A binder for this site on the transcriptional repressor NrdR, from Methylacidiphilum infernorum, faced a surface of mixed chemistry. Aliphatic and aromatic side chains, mostly on helices, lay among lysines, arginines and acids. The problem was to cover the nonpolar groups without stranding a charge away from water. The structures and outcomes described here were all computed, and no binding measurement stands behind them.

Target sequence: MKCIKCGNMEDKVIDSRPIKEGKSIRRRRECLRCGYRFTTYEEVQEIELFVKKRNGSIEQFDRNKLMIGIQKALEKRPITQSQIEDFVDQIIEECSAEKSPIIPSFVIGTKVMNKLKTIDEVAFIRFASVYCKFHDAKDFMNVISELKMNEGPSKSVPMLLQASSK

Starting minibinder: GMSFEELIERALRYILKLLRKGLGGAKASELVRYIKELVEAAAEGDEDEMRELYEFLRDIVENEDDDEIDDFWPFDFI

In silico complex, binder last:
């Protein structure tokens, strides 16, 4: 770390303590040239994601906005807050694996719908009805056709679960 | 009367209105069943079934308690 007093680039760590429940490490450092002591904070670099909205504008990704939308879709469904948080974290992880830090909103929306399909059919339909902006019943019915009616015996596995084995 | 396409659109709008109220439990699952029936009737071109579904849904919506529809759904958050 460059010393703010003398500009030397070499220092030694004389103390380290975790803070913020281990999310950050506070380090006390001493410059090897002039002995000046200073404090640094070390955190895992958060992945910076941006969303390209349908109107072309770019906004910083907001985990809380995504969380609120998913919570609304799952309102009154038998899903715990911990499950919702894991869901959101999985979506963020998938978005972070993309080649670009700028993610089109339709990609995020598709990832959400695919996961809701495996979790709760009601939530999937609620989210799709809002996200897809249904002015055309054909568009909505095309999206819903992935839910396939369970017309056989009651023992049939719902096609709502993405069983994308291929 | 209404055209087949109008029946589809109006029945769909009624179902979506009910789903957006945040209904839970058996009522929410029942609405999903009605959506699947709508999709099947539309695919088969069954105007009689579609009309029956529309009238049934219309009666449900008109007899529903005056609960707030969630107009502040954050659909543009992504």
């Amino acid at each position: 770390m460059k010393c703010i007093k003398c500009g030397n680039m070499e220092d030694k760590v004389i103390d380290s303590r975790p803070i913020k429940e281990g999310k950050s490490i506070r380090r006390r450092r001493e410059c090897l040239r002039c002995g000046y002591r200073f404090t640094t904070y070390e955190e895992v670099q958060e992945i910076e994601l941006f969303v390209k909205k349908r109107n072309g504008s770019i906004e910083q990704f907001d985990r809380n906005k995504l969380m609120i939308g998913i919570q609304k879709a799952l309102e009154k469904r038998p899903i715990t807050q911990s499950q919702i948080e894991d869901f959101v974290d999985q979506i963020i992880e998938e978005c972070s694996a993309e080649k670009s830090p700028i993610i089109p909103s339709f990609v995020i929306g598709t990832k959400v719908m695919n996961k809701l399909k495996t979790i709760d059919e009601v939530a999937f339909i609620r989210f799709a009805s809002v996200y897809c902006k249904f002015h055309d019943a054909k568009d909505f019915m095309n999206v819903i056709s992935e839910l396939k009616m369970n017309e056989g015996p009651s023992k049939s596995v719902p096609m709502l679960l993405q069983a994308s084995s291929k | 009367g209404m055209s087949f396409e109008e029946l589809i659109e109006r029945a769909l709008r009624y179902i979506l209105k009910l789903l957006r109220k945040g209904l839970g439990g058996a009522k929410a699952s029942e609405l999903v069943r009605y959506i699947k029936e709508l999709v099947e009737a539309a695919a088969e071109g069954d105007e009689d079934e579609m009309r029956e579904l529309y009238e049934f849904l219309r009666d449900i919506v008109e007899n529903e308690d005056d609960d707030e529809i969630d107009d502040f759904w954050p659909f543009d958050f992504i």

This 78-residue binder, the first working design, had no reliably modelled position on the target. Every candidate was made from the working design of the moment and compared with it.

## Candidate 1

Pro74→Val left predicted binding unchanged. Removing proline should have loosened the binder's C-terminal loop, but neither version docked convincingly, so there were no contacts to interpret. Proline stayed.

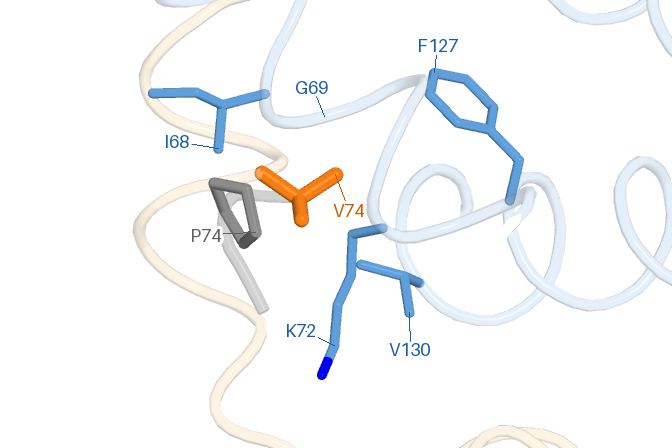
Pro74→Val near target Ile68, Lys72, Phe127 and Val130, with the old side chain gray, the new one orange and target residues blue, as in all the close-ups. Each close-up shows one of several predicted models, with close polar atoms joined by dashes; a bond that most other predictions lack is treated as absent in the text.

## Candidate 2

With Arg20→Gln/Leu23→Asp, predicted binding was reduced. The pair made the end of the binder's first helix and the following loop more negative. Placement remained uncertain, leaving the loss unexplained, and both replacements were dropped.

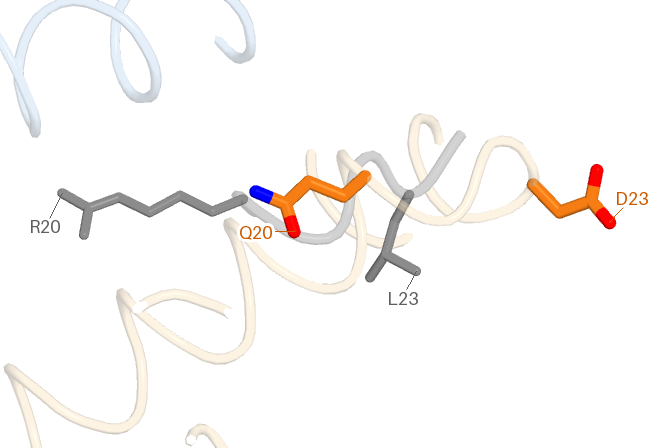
Arg20→Gln/Leu23→Asp, with the old binder laid onto the new pose and no target residue near enough to draw.

## Candidate 3

Leu16→Trp/Ile35→Ala improved predicted binding, and a well-defined pose appeared for the first time. Trp16, on the binder's first helix, hydrogen-bonded to target Ser129 and lay against that serine, Phe134 and Phe140. Ala35, on the second helix, met target Ile144. An indole suits such a spot, offering both an aromatic face and a hydrogen-bond donor, while the smaller alanine may have let its helix approach. Their contributions could not be separated, and both entered the working design.

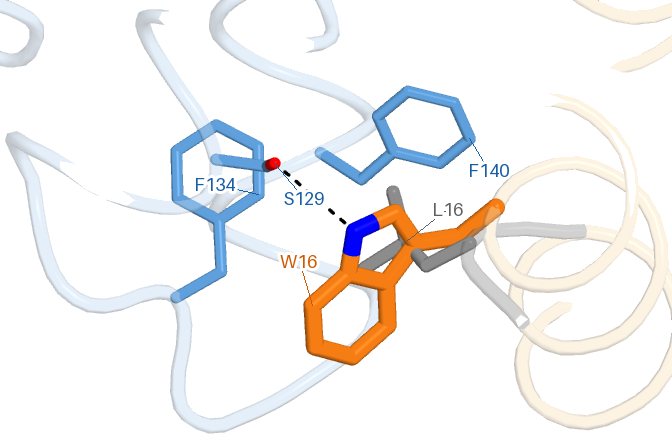
Leu16→Trp with target Ser129, Phe134 and Phe140.

## Candidate 4

Predicted binding was unchanged by Leu23→Val. This binder loop residue hydrogen-bonded to target Arg126 through its backbone, which valine did equally well. Leucine was retained.

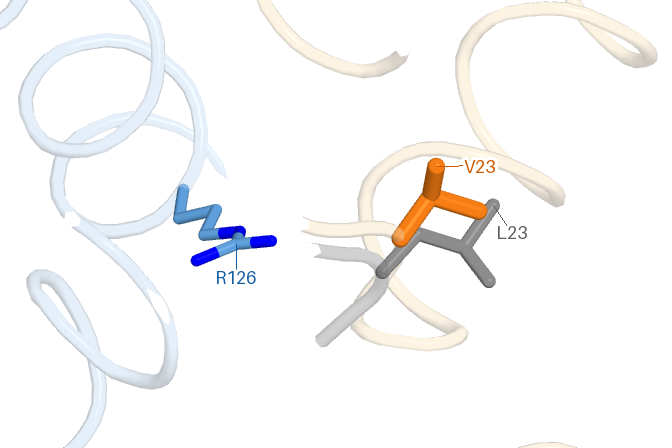
Leu23→Val beside target Arg126.

## Candidate 5

Leu12→Ser improved predicted binding. On the binder's first helix, leucine had touched target Ala137, Phe140 and Met141; serine kept Ala137 and Phe140. Binder Glu9 and Arg13 gained hydrogen bonds to the target backbone at Ala137 and His135, respectively, and the backbone of binder Gly22 bonded to target Lys76, although binder Lys36 left target Ile144. The smaller side chain probably allowed the helix to settle into a better position. Ser12 was carried forward.

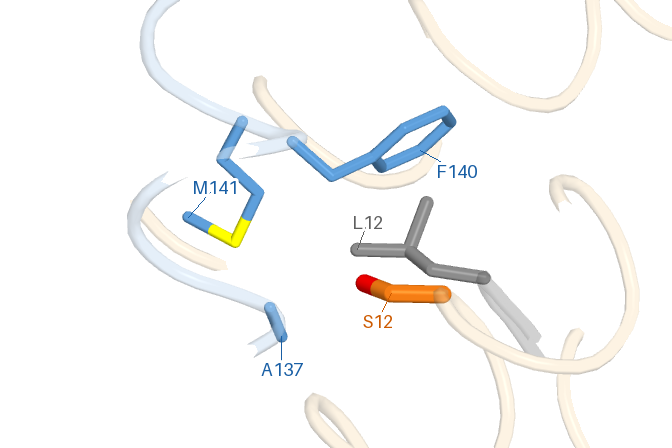
Leu12→Ser with target Ala137, Phe140 and Met141.

## Candidate 6

After Ile78→Leu, predicted binding was much the same. The binder's terminal isoleucine had rested on target Ser105, Ile108 and Tyr131, with a backbone hydrogen bond to target Lys53. Leucine kept only Tyr131, so the contacts suggested a cost that the outcome did not show. Isoleucine remained.

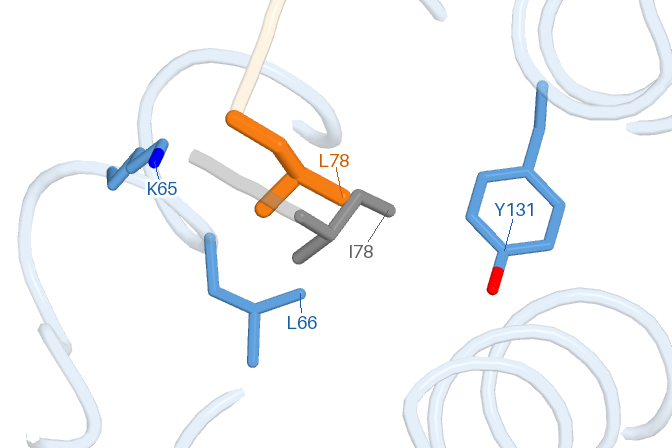
Ile78→Leu near target Lys65, Leu66 and Tyr131, with the old binder laid onto the new pose.

## Candidate 7

Predicted binding improved with Leu23→Glu/Phe75→Ser, both in binder loops. Glu23 preserved the backbone bond to target Arg126. Phe75 had covered target Phe127 and Val130, whereas serine made no lasting contact; binder Phe77 now reached Val130, and binder Asp76 came close to the like charge of target Glu59. The tail may have rearranged favorably, or the added acid may have suited the target's basic residues. Both replacements were kept, with the credit undivided.

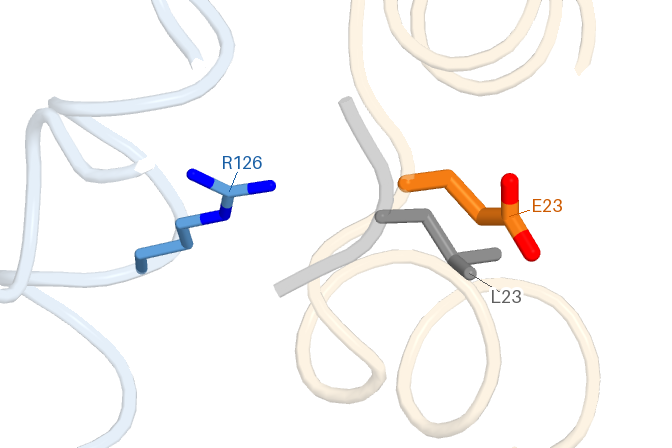
Leu23→Glu beside target Arg126.

## Candidate 8

Leu19→Met reduced predicted binding. Near the end of the binder's first helix, leucine had contacted target Val122 and Ile125 and made a backbone hydrogen bond to target Arg126. Methionine held only Ile125, and binder Val39 lost touch with target Lys148. A flexible, unbranched chain apparently filled this nonpolar spot less well, and it was not adopted.

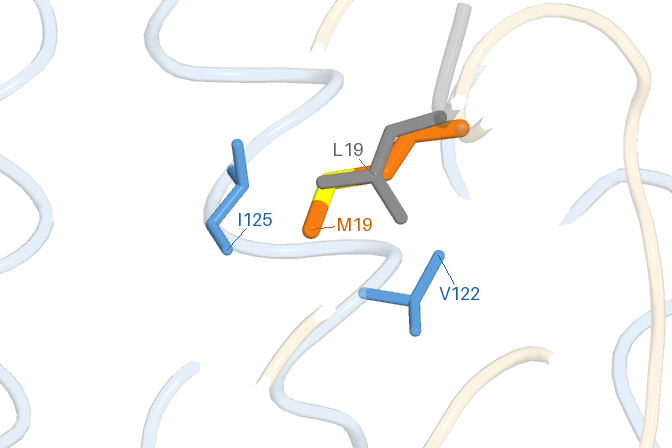
Leu19→Met with target Val122 and Ile125.

## Candidate 9

For Leu19→Arg/Glu23→Pro, predicted binding was greatly reduced, and the binder could no longer be placed reliably. Arginine would have brought a charge to target Val122 and Ile125, close to the positive Arg126. Proline could have distorted the binder loop whose backbone bonded to that arginine. Either might have been responsible, and neither was kept.

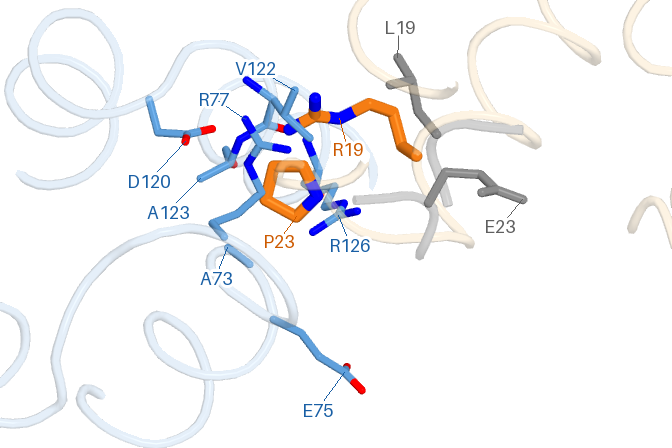
Leu19→Arg/Glu23→Pro laid onto the earlier design's pose, near target Arg77, Val122 and Arg126.

## Candidate 10

Ile8→Met/Leu19→Met reduced predicted binding. Met8, on the binder's first helix, touched target Met141 as isoleucine had. Met19 kept target Ile125 and, this time, the backbone bond to Arg126, but again missed Val122. Binder Arg13 lost its bond to target His135, and binder Asp76 lost both its salt bridge to target Lys65 and its unfavorable approach to Glu59. The recurring loss of Val122 pointed to poorer packing at binder position 19. The pair was discarded.

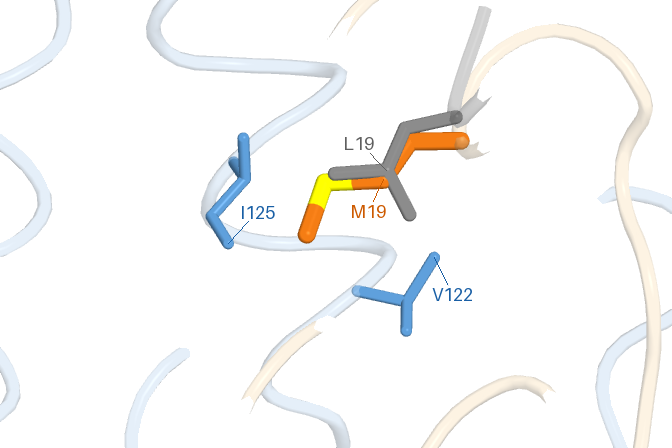
Leu19→Met, from the double replacement, with target Val122 and Ile125.

## Candidate 11

Arg20→Ile/Asp76→Glu made no real difference to predicted binding. On the binder's first helix, Arg20 had only grazed target Ser129, while isoleucine leaned on target Arg126. In the tail, Asp76 had formed salt bridges with target Lys53 and Lys65 and a backbone bond to Lys65, at the price of lying near target Glu59. Glutamate merely brushed target Lys53 and Val130, and binder Ile78 left target Ser105. New packing and relieved repulsion may have offset the losses. The working design stood.

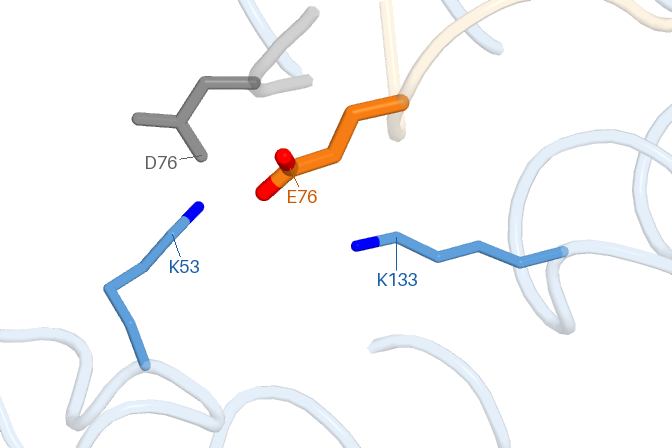
Asp76→Glu near target Lys53 and Lys133, with the old binder laid onto the new pose.

## Candidate 12

Predicted binding was sharply reduced by Leu19→Tyr/Val39→Met, and no dependable pose remained. Val39, on the binder's second helix, had fitted against target Met141, Ile144 and Lys148, where a longer chain might have crowded the interface. Tyrosine might have buried an unpaired hydroxyl near target Val122 and Ile125. The cause stayed unresolved, and both were set aside.

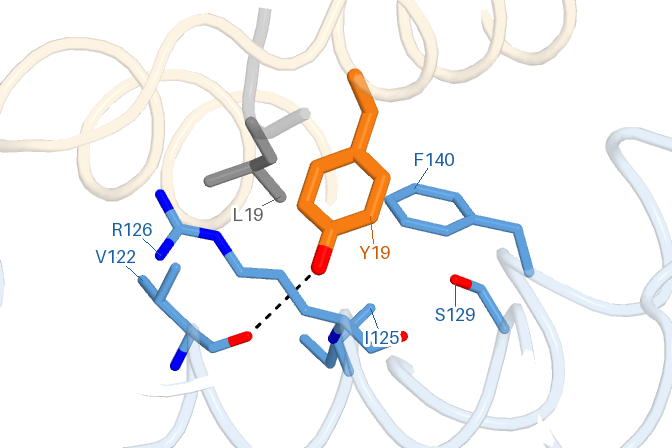
Leu19→Tyr with target Val122, Ile125, Arg126, Ser129 and Phe140.

## Candidate 13

Glu9→Ile reduced predicted binding. Isoleucine, on the binder's first helix, still touched target Ala137 but could not accept glutamate's hydrogen bond from its backbone. The bond from binder Arg13 to target His135 also disappeared. This edge of the site seemed to prefer a polar partner, and glutamate stayed.

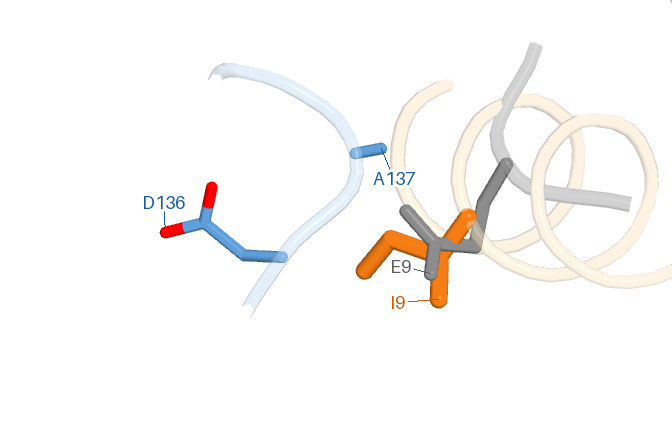
Glu9→Ile beside target Asp136 and Ala137.

## Candidate 14

With Leu19→Phe/Glu40→Asp, predicted binding was greatly improved. Phe19 kept leucine's contacts with target Val122 and Ile125 and added packing against Arg126 and Phe140, though its backbone bond to Arg126 went. Asp40, on the binder's second helix, maintained the salt bridge to target Lys148. Binder Ser12 reached target Met141, and binder Trp16 spread onto target Asp136 and Ala137. Binder Ile8 and Glu9 lost their contacts, so the Glu9 bond was dispensable in this pose.

A rigid, wholly nonpolar ring filling the spot was the likeliest explanation, although neither replacement was tested alone. The pair became part of the working design.

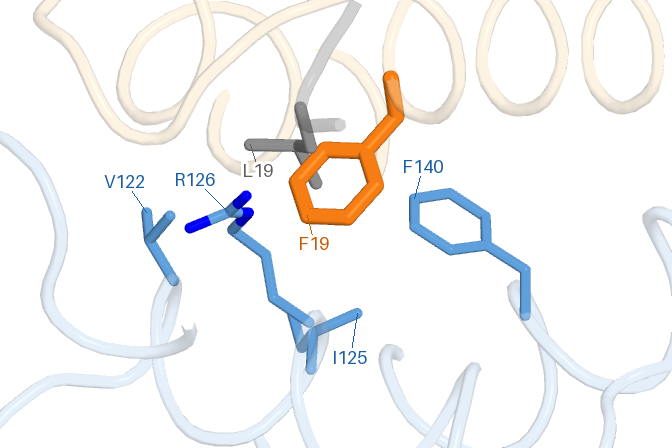
Leu19→Phe with target Val122, Ile125, Arg126 and Phe140.

## Candidate 15

Phe19→Met/Trp73→Tyr greatly reduced predicted binding. Met19 once more touched only target Ile125. In the binder's tail, Tyr73 kept tryptophan's contacts with target Lys72, Ala73, Arg126 and Val130 but missed Phe127. Binder Glu9 and Glu23 regained hydrogen bonds, while binder Gly24 lost its bond to target Arg77. Diminished aromatic packing probably outweighed the gains, but methionine's earlier showing meant that tyrosine's share was unclear. Neither was retained.

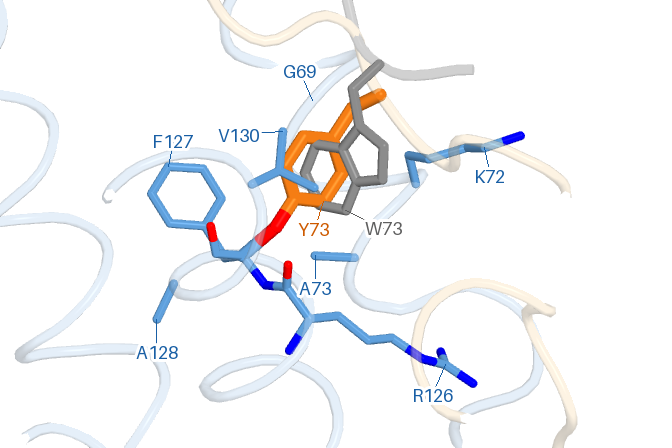
Trp73→Tyr among target Lys72, Ala73, Arg126, Phe127 and Val130.

## Candidate 16

Predicted binding was heavily reduced after Gly25→Trp/Ala28→Thr. Gly25, in the loop between the binder's first two helices, had hydrogen-bonded through its backbone to target Arg77. Tryptophan found no stable partner, and binder Gly24 lost its bond to that arginine too. Thr28, on the second helix, kept alanine's contact with target Val122 and itself bonded to Arg77. Binder Phe19 slipped off target Arg126, and binder Val32 shifted from target Ile125 to Glu121. The turn may have needed glycine's backbone freedom, though threonine could have contributed. Both were rejected.

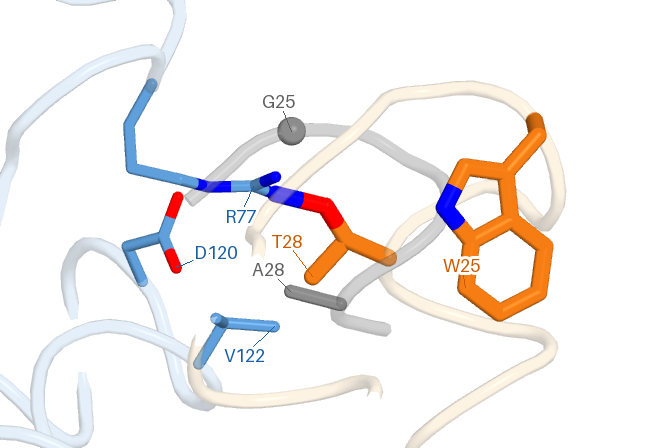
Gly25→Trp/Ala28→Thr near target Arg77, Asp120 and Val122, with the old binder laid onto the new pose.

## Candidate 17

Met2→Leu/Ala28→Gln left predicted binding essentially unchanged. Binder position 2 made no consistent target contact in either form. Gln28 stayed on target Val122 and added a hydrogen bond to Arg126, suggesting room for a longer side chain. Binder Gly24 lost target Arg77, binder Pro74 lost target Ile68, and binder Asp76 moved away from target Glu59. These shifts may have balanced out, and the pair was not kept.

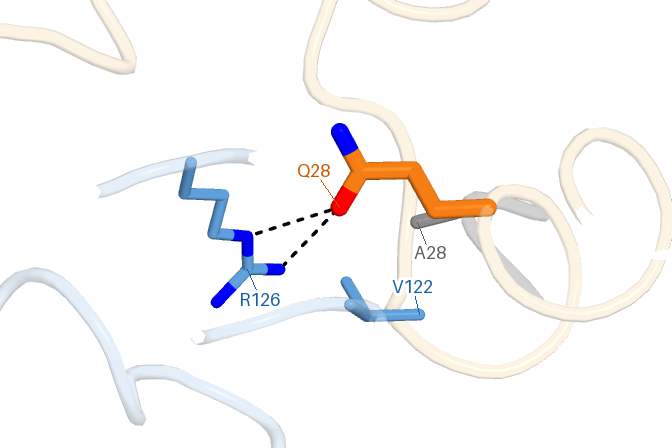
Ala28→Gln with target Val122 and Arg126.

## The design and its site

The best design was candidate 14, carrying Leu12→Ser/Leu16→Trp/Leu19→Phe/Leu23→Glu/Ile35→Ala/Glu40→Asp/Phe75→Ser. Its predicted binding was greatly improved over the start, and its interface was modelled with confidence.

Final sequence: GMSFEELIERASRYIWKLFRKGEGGAKASELVRYAKELVDAAAEGDEDEMRELYEFLRDIVENEDDDEIDDFWPSDFI

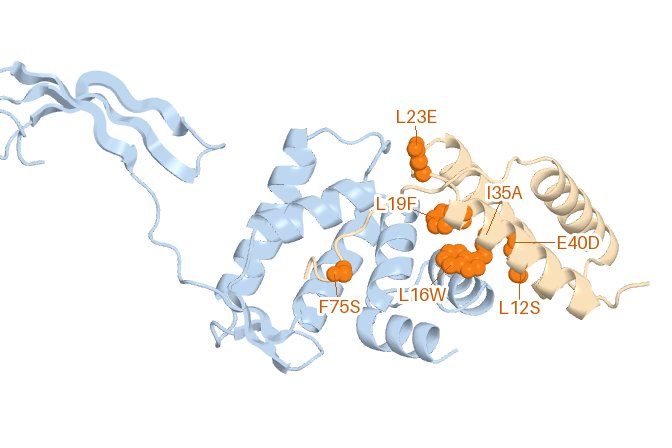
The final complex, with the target pale blue, the binder pale orange and side chains that differ from the start as orange spheres.

The predictions favored large aromatics beside small residues. Binder Trp16 and Phe19 shared target Phe140, with the first extending to Ser129 and Phe134 and the second to Val122, Ile125 and Arg126. Small side chains at binder positions 12 and 35 suited target Met141 and its surroundings, while Val39 supplied compact packing against target Ile144. In the binder's tail, Trp73, Phe77 and Ile78 formed another nonpolar cluster around target Phe127. Of the adopted replacements, only Ser12 had been tested alone.

At the rim, the models favored acids facing lysines: binder Glu23 with target Lys76, Asp40 with Lys148, Asp71 with Lys72 and Asp76 with Lys65. Binder Gly24 and Gly25 offered their backbone to target Arg77. Some of these polar contacts were lost at no net predicted cost.

The predictions argued most directly against methionine at binder position 19 and isoleucine at 9. Arginine or tyrosine at 19, proline at 23, tryptophan at 25, threonine at 28, methionine at 39 and tyrosine at 73 also looked best avoided, though each appeared only in a pair, as did the milder case of glutamine at 20 with aspartate at 23.